The target is a leucine-rich repeat domain-containing protein from Archaea.

Target sequence: MSNYINYISLPENIGEMEGLCKLFMQNNQLESFPDSISQLRSLRAIGLQNNRLREFPECIQHLNLTYANLSGNPIKKYPNKLE

Starting antibody Fv, numbered sequentially along its heavy (H:) and light (L:) chains: VH: QVQLVQSGAEVKKPGSSVKVSCKASGYTFRTYAMHWVRQAPGQGLEWIGYIILFLGMIEYNQKFKDKATITADESTNTAYMELSSLRSEDTAVYYCAREHGPLDYWGQGTLVTVSS VL: DIQMTQSPSTLSASVGDRVTITCSASSSVEFLHWYQQKPGKAPKLLIYTADNLESGVPARFSGSGSGTEFTLTISSLQPDDFATYYCHQDWFPPYTFGQGTKVEVK

The two are predicted to dock like this:
């Protein structure tokens, strides 16, 4: 699961990746999450551990995720309804 | 309408290299992962790795990290896999396959035969 | 690494038989798929995510299971179904296939 590139951000139009069912971006430098993530209807798993997210990425709440890992991020406030 | 057409069979000597191509059509090439899978004669399937151009991501099965190099050319919608330092145990059919959830479309396969 | 173990390795069956093939994962997987392969051909997707029938695949094929134990069932074997079947996990790399189950004429 290692990346050769340290990402600071994802493309704003990542929602165009229609067939993406899993996105593992752990151990990067992500500070934010593009709203278009909500368009990834096939997405089931997201791994974001050990990044730099300061806010919960609200856009993932509309997805049908069975796995989401946000550990190791400086998130200050989680929404009242999670998981 | 999705098609993956691979380059033809290759016969190679030990120690040489080979580059297999996989030309994609019928979908937006850069936004889907393209995988490579091999099958030695009479054997099962082994995952080699994938590339996703949109994310700039390439991942390898550790077993093939020093054997295979995966690239792609967006201008021709073609994925490539180069195998280096060929040995007889590299003899196999090599498939490309598109990920859309599962691997839903496969190329016809490319037989690479390594013999002296 | 997640190892996938299929059982049986070879199965002799007759047309009309109910055929069951199992796939056991060494740890839990969320994405488990089944493929059919005939000699000289690429694998063909049958079942994705444990129990979803791919478009164009006959209804006699079904899948079930979750976690570490998965099953492919052919309710009434047809002549076209003599082939090798593979389970495949693409949940966590390296993505791995079972060793295959050959279904052959009894």
């Amino acid at each position: 699961m290692s990346n050769y590139i340290n990402y600071i951000s994802l493309p704003e139009n990542i929602g165009e990746m229609e067939g993406l069912c899993k996105l593992f971006m752990q151990n990067n430098q992500l500070e934010s999450f593009p709203d278009s993530i909500s368009q990834l209807r096939s997405l089931r798993a997201i791994g974001l551990q050990n990044n730099r997210l300061r806010e919960f990425p609200e856009c993932i709440q509309h997805l049908n995720l069975t796995y989401a890992n946000l550990s190791g991020n400086p998130i200050k406030k989680y929404p009242n309804k999670l998981e | 309408q999705v098609q993956l057409v691979q380059s033809g069979a290759e016969v190679k000597k030990p120690g040489s290299s080979v580059k297999v191509s996989c030309k994609a059509s019928g979908y937006t090439f850069r936004t889907y992962a393209m995988h490579w899978v091999r099958q030695a004669p009479g054997q099962g399937l082994e995952w080699i790795g994938y590339i996703i151009l949109f994310l700039g991501m390439i991942e390898y099965n550790q077993k093939f990290k020093d054997k295979a190099t995966i690239t792609a050319d967006e201008s021709t919608n073609t994925a490539y896999m180069e195998l280096s330092s060929l040995r007889s145990e590299d003899t196999a059919v090599y498939y490309c396959a598109r990920e859309h959830g599962p691997l839903d479309y496969w190329g016809q396969g490319t037989l690479v035969t390594v013999s002296s | 690494d997640i190892q996938m173990t299929q059982s049986p390795s070879t199965l002799s069956a007759s047309v009309g038989d109910r055929v069951t093939i199992t796939c056991s994962a060494s740890s839990s997987v969320e994405f488990l798929h089944w493929y059919q392969q005939k000699p000289g051909k690429a694998p063909k997707l049958l079942i994705y995510t444990a129990d979803n029938l791919e478009s164009g695949v006959p209804a006699r094929f079904s899948g079930s299971g979750s976690g570490t134990e998965f099953t492919l069932t052919i309710s009434s074997l047809q002549p076209d179904d003599f082939a090798t079947y593979y389970c495949h996990q693409d949940w966590f790399p390296p993505y791995t296939f079972g060793q295959g189950t050959k279904v052959e004429v009894k």

All structures and binding effects described here are inferred by computation, not measured.

L:Asp90 in CDR-L3 makes a salt bridge and a backbone hydrogen bond with target Lys22. How does L:Asp90Ser compare with the reference, the best design so far and initially the starting antibody?

Prediction: The mutant is about equally likely to bind, by the model, so the reference stays. Serine loses the salt bridge but keeps the hydrogen bond, and H:Ile52 gains contact with target Met17. The charge pair appears dispensable.

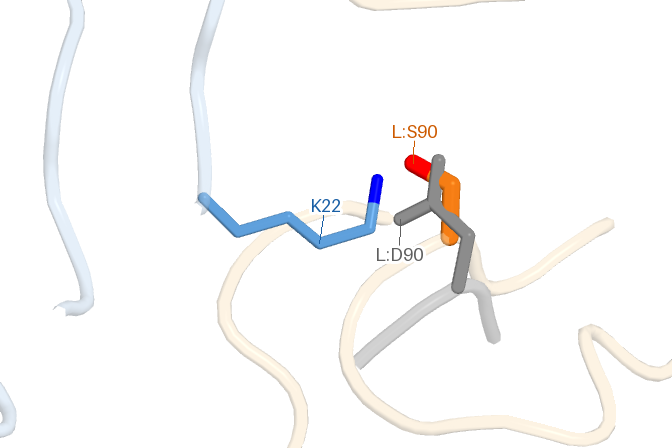
L:Asp90Ser beside target Lys22, with the old side chain gray, the new one orange and target residues blue. Each close-up shows one of several predicted models, with close polar atoms joined by dashes; the text counts only contacts that most of the models share.

H:Glu59 in CDR-H2 grazes target Ser2, while L:Phe92 in CDR-L3 has no steady target contact. What does H:Glu59Pro/L:Phe92Ser do?

Prediction: The pair is predicted to destabilize the complex and is dropped. No reliable binding pose emerges. Such sparse contacts do not explain the result, though proline could distort the local backbone.

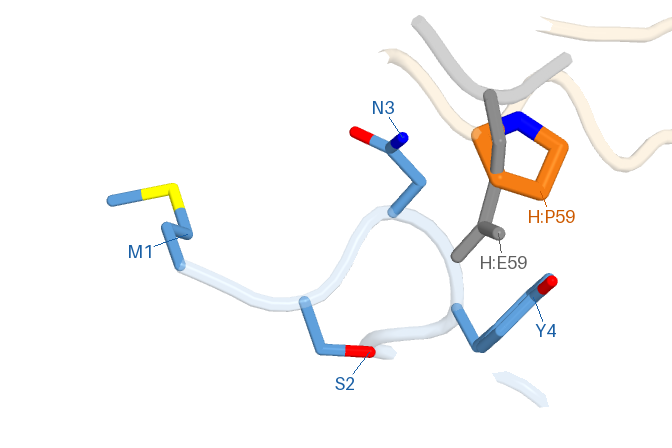
H:Glu59Pro with target Met1, Ser2, Asn3 and Tyr4.

H:Phe54 in CDR-H2 rests on target Pro11, Asn13, Ile14 and Met17. What follows from H:Phe54Tyr/L:Phe92Tyr, which adds a hydroxyl to this ring and to the noncontacting one in CDR-L3?

Prediction: A predicted loss follows, with the pose uncertain, and neither mutation is kept. A hydroxyl may suit that largely nonpolar patch poorly, but the light-chain mutation could also be responsible.

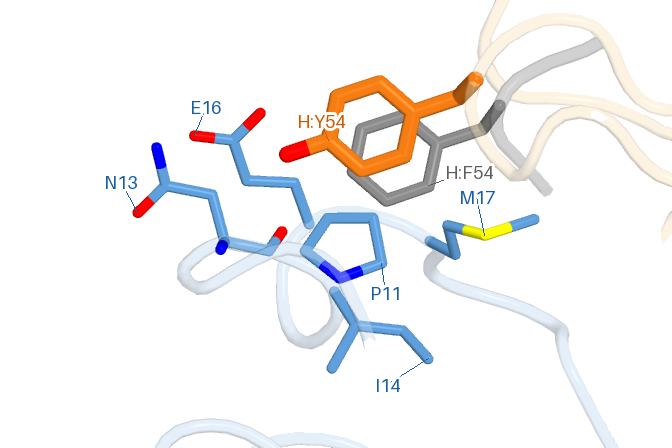
H:Phe54Tyr with target Pro11, Asn13, Ile14 and Met17.

H:Leu55 makes a backbone hydrogen bond to target Tyr7 and lies against Pro11, Ile14 and Met17. L:Trp91 covers target Ala45 and Tyr67. How does H:Leu55Trp/L:Trp91Asp fare?

Prediction: This mutant is less likely to bind, by the model, and is set aside without a dependable pose. Tryptophan may crowd the leucine's site, while aspartate replaces a broad aromatic surface with a small charged group.

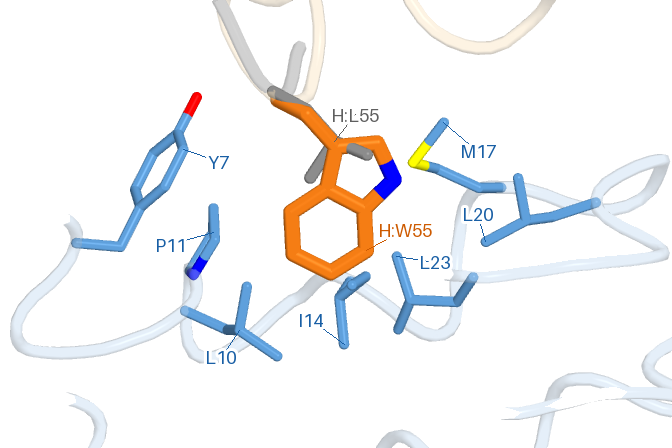
H:Leu55Trp laid onto the reference pose, near target Tyr7, Pro11, Ile14 and Met17.

H:Tyr32 in CDR-H1 brushes target Glu18, and L:Phe31 in CDR-L1 sits against target Cys21, Lys22 and Arg44. What is the effect of H:Tyr32Lys/L:Phe31Tyr?

Prediction: Predicted binding is essentially unchanged, and the reference stands. Tyrosine keeps the phenylalanine's contacts, suggesting that the ring is what matters. Lysine only skims target Glu18 despite their opposite charges. H:Met57 gains a backbone hydrogen bond to target Tyr7.

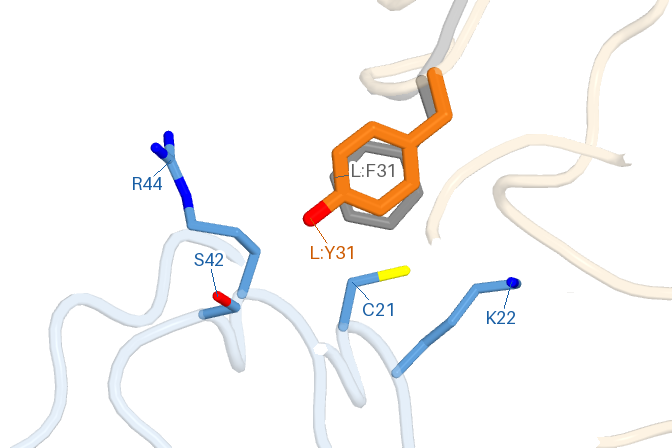
L:Phe31Tyr with target Cys21, Lys22, Ser42 and Arg44.

H:Gly101 in CDR-H3 lightly touches target Gly19 and Cys21, close to where L:Phe31 meets Cys21, Lys22 and Arg44. What happens with H:Gly101Ser/L:Phe31His?

Prediction: The result is a predicted loss, so both mutations are discarded. The model cannot place the antibody reliably. Histidine's smaller, more polar ring may pack less well than phenylalanine or tyrosine, although serine's share is unknown.

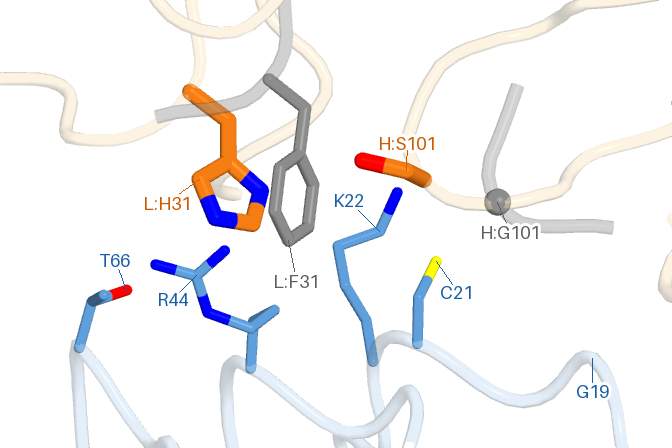
L:Phe31His and H:Gly101Ser with target Gly19, Cys21, Lys22 and Arg44.

L:Glu30 in CDR-L1 has only a glancing contact with target Thr66, much as H:Gly101 has with Gly19 and Cys21. How does H:Gly101Lys/L:Glu30Leu compare?

Prediction: The pair is predicted to stabilize the complex and becomes the reference. H:Lys101 forms a backbone-to-backbone hydrogen bond with target Gly19 and packs against Gly19, Cys21 and Ser42, so its length may matter more than its charge. L:Leu30 only brushes target Ala45, Thr66 and Tyr67. Elsewhere, L:Phe31 reaches target Ala45, L:Trp91 reaches Phe24, and H:Ile52 reaches Met17. The added packing plausibly helps, but neither mutation can be credited alone.

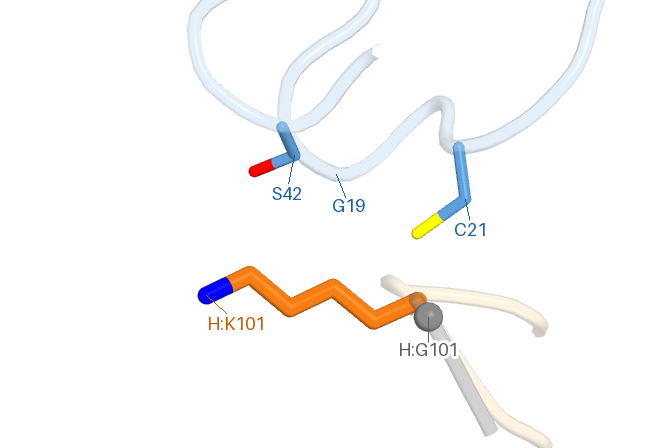
H:Gly101Lys with target Gly19, Cys21 and Ser42.

H:Leu55 holds target Tyr7, Pro11, Ile14 and Met17, while H:Lys101 engages target Gly19, Cys21 and Ser42. What does H:Leu55Phe/H:Lys101Pro do?

Prediction: Here the predicted loss is large, no convincing pose remains, and the reference is retained. Proline has no backbone NH and restricts loop shape, which could disrupt the bond to target Gly19. Phenylalanine may also fit the leucine's site badly.

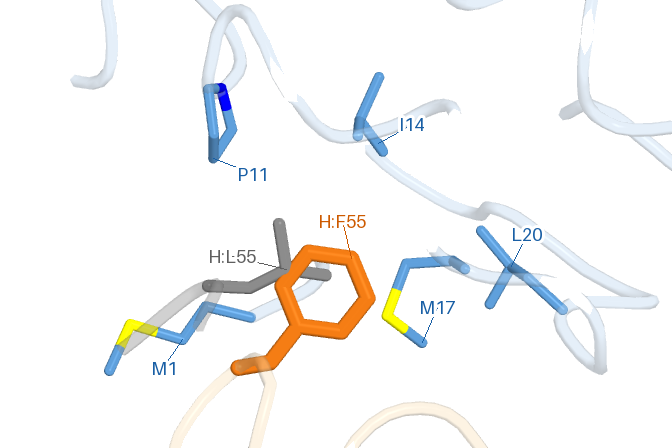
H:Leu55Phe with target Pro11, Ile14, Met17 and Leu20.

H:Tyr50 in CDR-H2 just reaches target Met1, and H:Phe54 lies over target Pro11, Asn13, Ile14 and Met17. What comes of H:Tyr50Val/H:Phe54Trp?

Prediction: By the model, binding becomes less likely, and the mutant is dropped. Valine has no stable target contact. Tryptophan keeps the old contacts and adds target Glu16, but H:Leu55 loses Ile14 and Met17. The larger ring may gain surface at its neighbor's expense, though valine could contribute too.

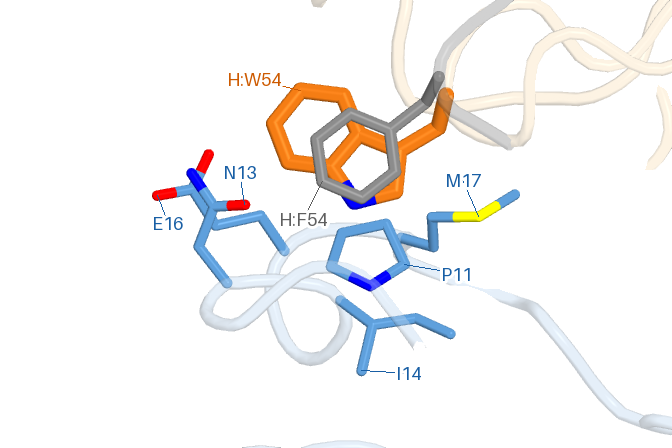
H:Phe54Trp with target Pro11, Asn13, Ile14, Glu16 and Met17.

L:Phe31 now contacts target Cys21, Lys22, Arg44 and Ala45, and L:Trp91 contacts target Phe24, Ala45 and Tyr67. How does L:Phe31Val/L:Trp91Tyr fare?

Prediction: These mutations are predicted to destabilize the complex greatly and are not kept. The pose becomes uncertain. Shrinking both side chains probably removes too much cover from the target's strands.

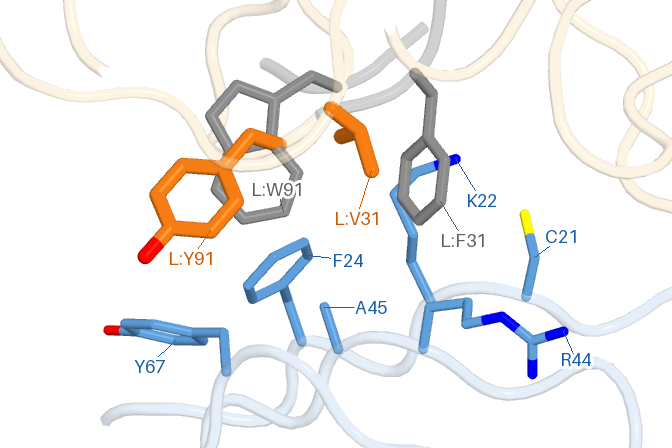
L:Trp91Tyr and L:Phe31Val with target Cys21, Lys22, Phe24, Arg44, Ala45 and Tyr67.

H:Leu55 combines a backbone hydrogen bond to target Tyr7 with packing against Pro11, Ile14 and Met17. What is the effect of H:Leu55Pro alone?

Prediction: The mutant is far less likely to bind, by the model, so leucine stays. No trustworthy pose is found. Proline probably compromises both the backbone geometry and the reach into the nonpolar patch, and this single mutation shows how sensitive the position is.

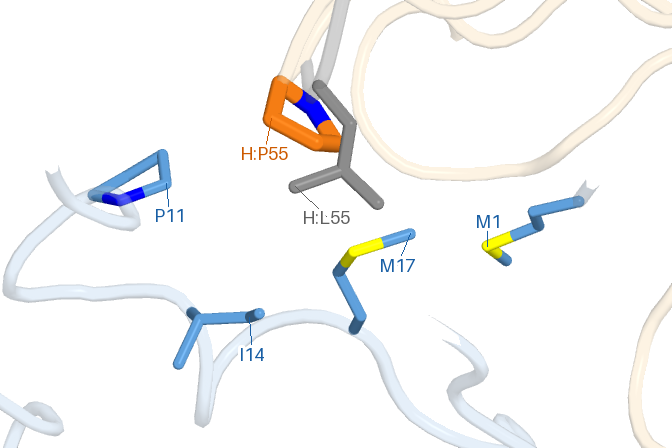
H:Leu55Pro laid onto the reference pose, near target Pro11, Ile14 and Met17.

H:Lys101 bonds to target Gly19 and lies along Cys21 and Ser42, while L:Asp90 makes a backbone hydrogen bond to target Lys22. What follows from H:Lys101Ala/L:Asp90Ser?

Prediction: This is a predicted loss with no settled pose, and the reference holds. Because L:Asp90Ser was neutral earlier, suspicion falls on the missing lysine side chain, although the background has since changed.

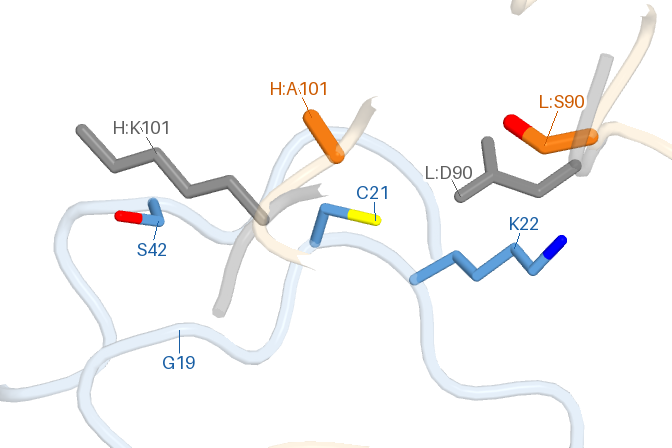
H:Lys101Ala and L:Asp90Ser with target Gly19, Cys21, Lys22 and Ser42.

In the current reference, H:Tyr32 hydrogen-bonds to target Glu18 and packs against it. How does H:Tyr32His compare?

Prediction: Histidine brings a predicted gain and is carried forward. It hydrogen-bonds to the backbone of target Glu18. A compact polar ring may suit this loop better than tyrosine or the lysine tried earlier.

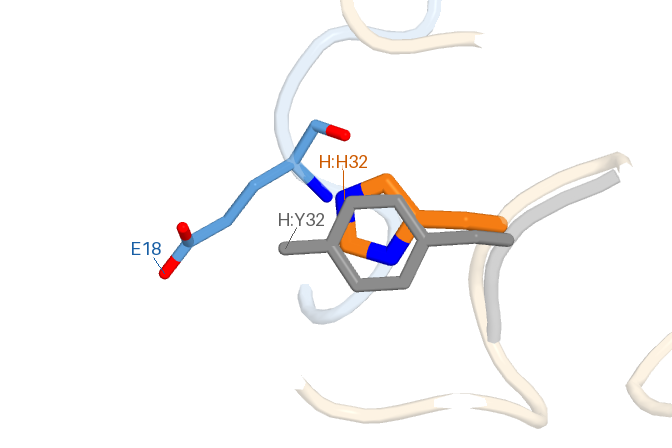
H:Tyr32His beside target Glu18.

In CDR-H2, H:Met57 rests on target Tyr4 and Met25, and H:Ile58 makes a backbone hydrogen bond to Tyr4. What does H:Met57Thr/H:Ile58Gly do?

Prediction: The model makes this mutant less likely to bind, and it is discarded. Threonine only grazes target Tyr4 and Tyr7, while glycine has no lasting contact. A shorter side chain and a more flexible backbone probably loosen this edge of the interface.

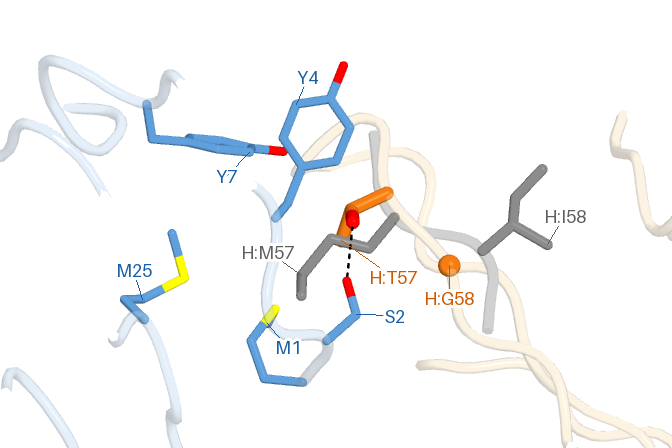
H:Met57Thr and H:Ile58Gly with target Tyr4, Tyr7 and Met25.

H:Phe54 still spans target Pro11, Asn13, Ile14 and Met17. What happens with H:Phe54Val?

Prediction: Valine is predicted to destabilize the complex severely, leaving the reference in place. It reaches only target Met17. H:Met57 and H:Glu59 pick up target Tyr7 and Ser2, but H:His32 loses its bond to Glu18 and L:Asp90 lacks its salt bridge to Lys22. Valine seems too short for the patch, and the interface may shift as a result.

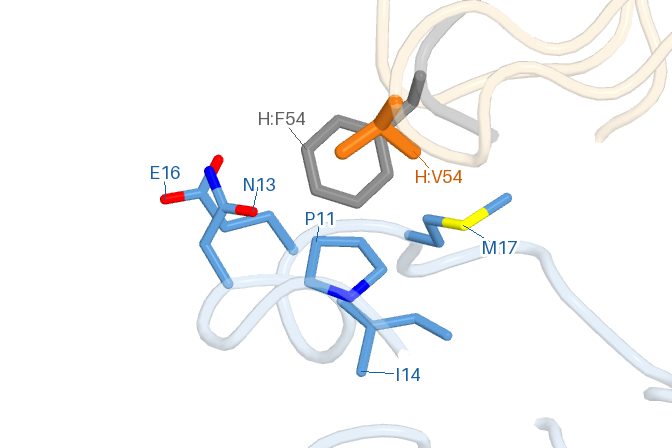
H:Phe54Val with target Pro11, Asn13, Ile14 and Met17.

H:Thr31 in CDR-H1 lies against target Glu16 and Met17, next to the patch under H:Phe54. How does H:Thr31Asn/H:Phe54Leu fare?

Prediction: The mutant is more likely to bind, by the model, and becomes the reference. Asparagine packs against target Glu16 and hydrogen-bonds to its backbone. Leucine keeps target Pro11 and Met17, suggesting that a nonpolar side chain longer than valine can replace the ring. H:His32 loses its bond to target Glu18, so that bond is apparently not essential. Neither mutation is tested alone.

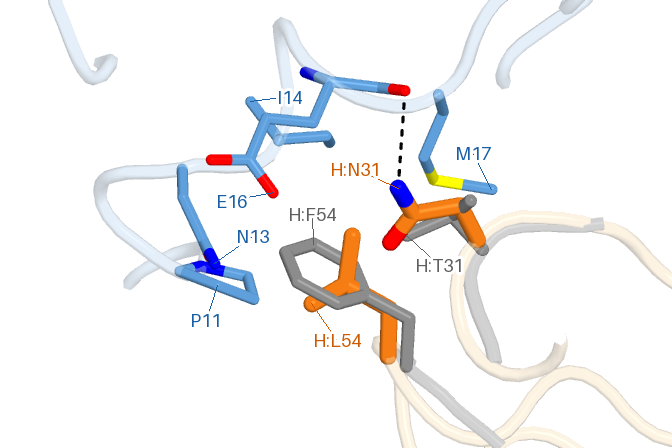
H:Phe54Leu and H:Thr31Asn with target Pro11, Asn13, Ile14, Glu16 and Met17.

H:Arg30 in CDR-H1 skims target Asn13, and H:Pro102 in CDR-H3 has no consistent target contact. What is the effect of H:Arg30Thr/H:Pro102Ala?

Prediction: Modelled binding hardly changes, so the reference stays. Neither new residue holds a target contact, as fits peripheral positions. H:Asn31 shifts its packing from target Glu16 to Met17, H:His32 packs against Glu18, and H:Gly56 gains a backbone hydrogen bond to Tyr7, without net benefit.

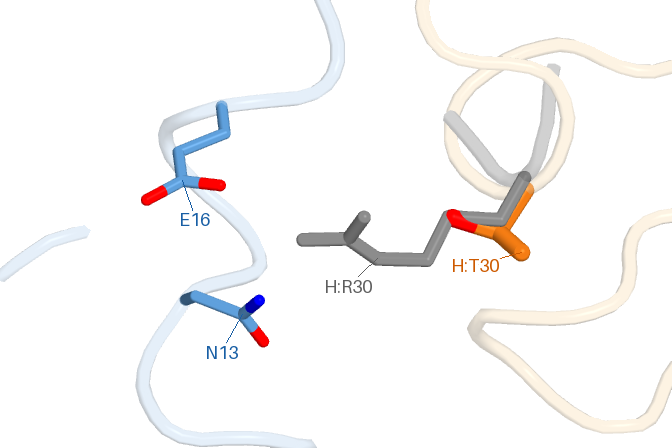
H:Arg30Thr with target Asn13 and Glu16.

H:Gly56 in CDR-H2 lightly contacts target Tyr7, and L:Asp90 makes its backbone hydrogen bond to target Lys22. What comes of H:Gly56Pro/L:Asp90Lys?

Prediction: A large predicted loss rules the pair out, and no credible pose emerges. Proline may strain the loop beside H:Leu55, while lysine would put a positive charge near target Lys22. Either could be responsible.

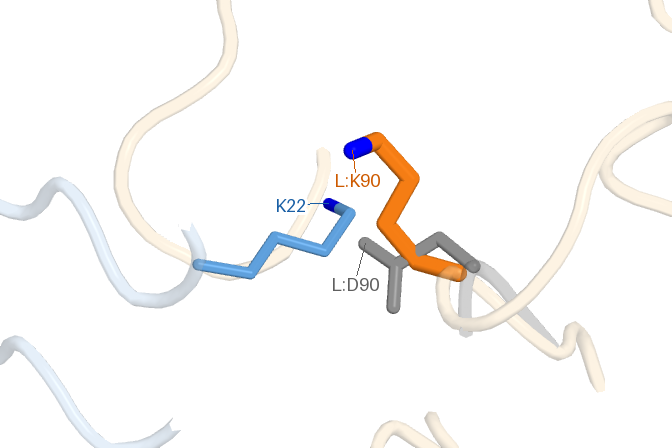
L:Asp90Lys laid onto the reference pose, beside target Lys22.

The best design overall carries H:Thr31Asn/H:Tyr32His/H:Phe54Leu/H:Gly101Lys/L:Glu30Leu. By the model, it is far more likely to bind than the starting antibody, and its interface is confidently predicted.

Final sequence: VH: QVQLVQSGAEVKKPGSSVKVSCKASGYTFRNHAMHWVRQAPGQGLEWIGYIILLLGMIEYNQKFKDKATITADESTNTAYMELSSLRSEDTAVYYCAREHKPLDYWGQGTLVTVSS VL: DIQMTQSPSTLSASVGDRVTITCSASSSVLFLHWYQQKPGKAPKLLIYTADNLESGVPARFSGSGSGTEFTLTISSLQPDDFATYYCHQDWFPPYTFGQGTKVEVK

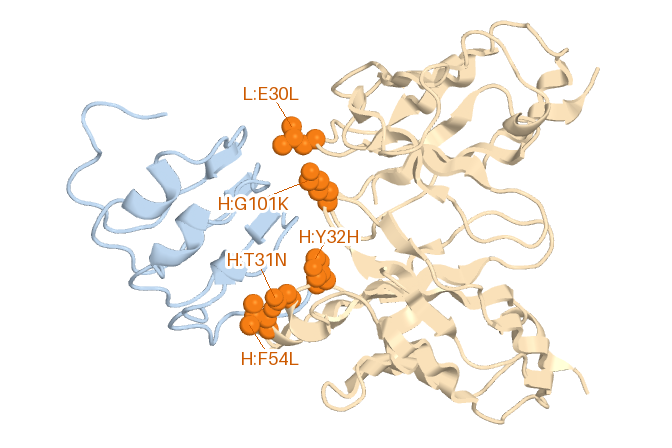
The whole final complex, with the target pale blue, the antibody pale orange and the side chains that differ from the start as orange spheres.

For this target, the predictions favor nonpolar side chains of moderate size over Pro11, Ile14 and Met17, supplied by H:Leu54 and H:Leu55 with help from H:Ile52. Beside them, H:Leu55 keeps its backbone bond to target Tyr7, and the long H:Met57 covers Tyr4. Along target Glu16 to Gly19, they favor hydrogen bonds to the backbone, made by H:Asn31, H:His100 and H:Lys101, with histidine preferred to tyrosine at H:32 and a long side chain at H:101 reaching Cys21. Around the strands they favor aromatics: phenylalanine or tyrosine at L:31 against target Cys21, Lys22 and Arg44, L:Trp91 over Phe24, Ala45 and Tyr67, and L:Tyr95 against Lys22. At L:90, the backbone bond to target Lys22 appears to matter more than the salt bridge.

The clearest things to avoid are valine at H:54 and proline at H:55. On the less certain evidence of paired mutations, the predictions also disfavor aromatics at H:55, tyrosine or tryptophan at H:54, other prolines in the contacting loops, smaller residues at H:57, H:101, L:31 and L:91, and a positive charge facing target Lys22.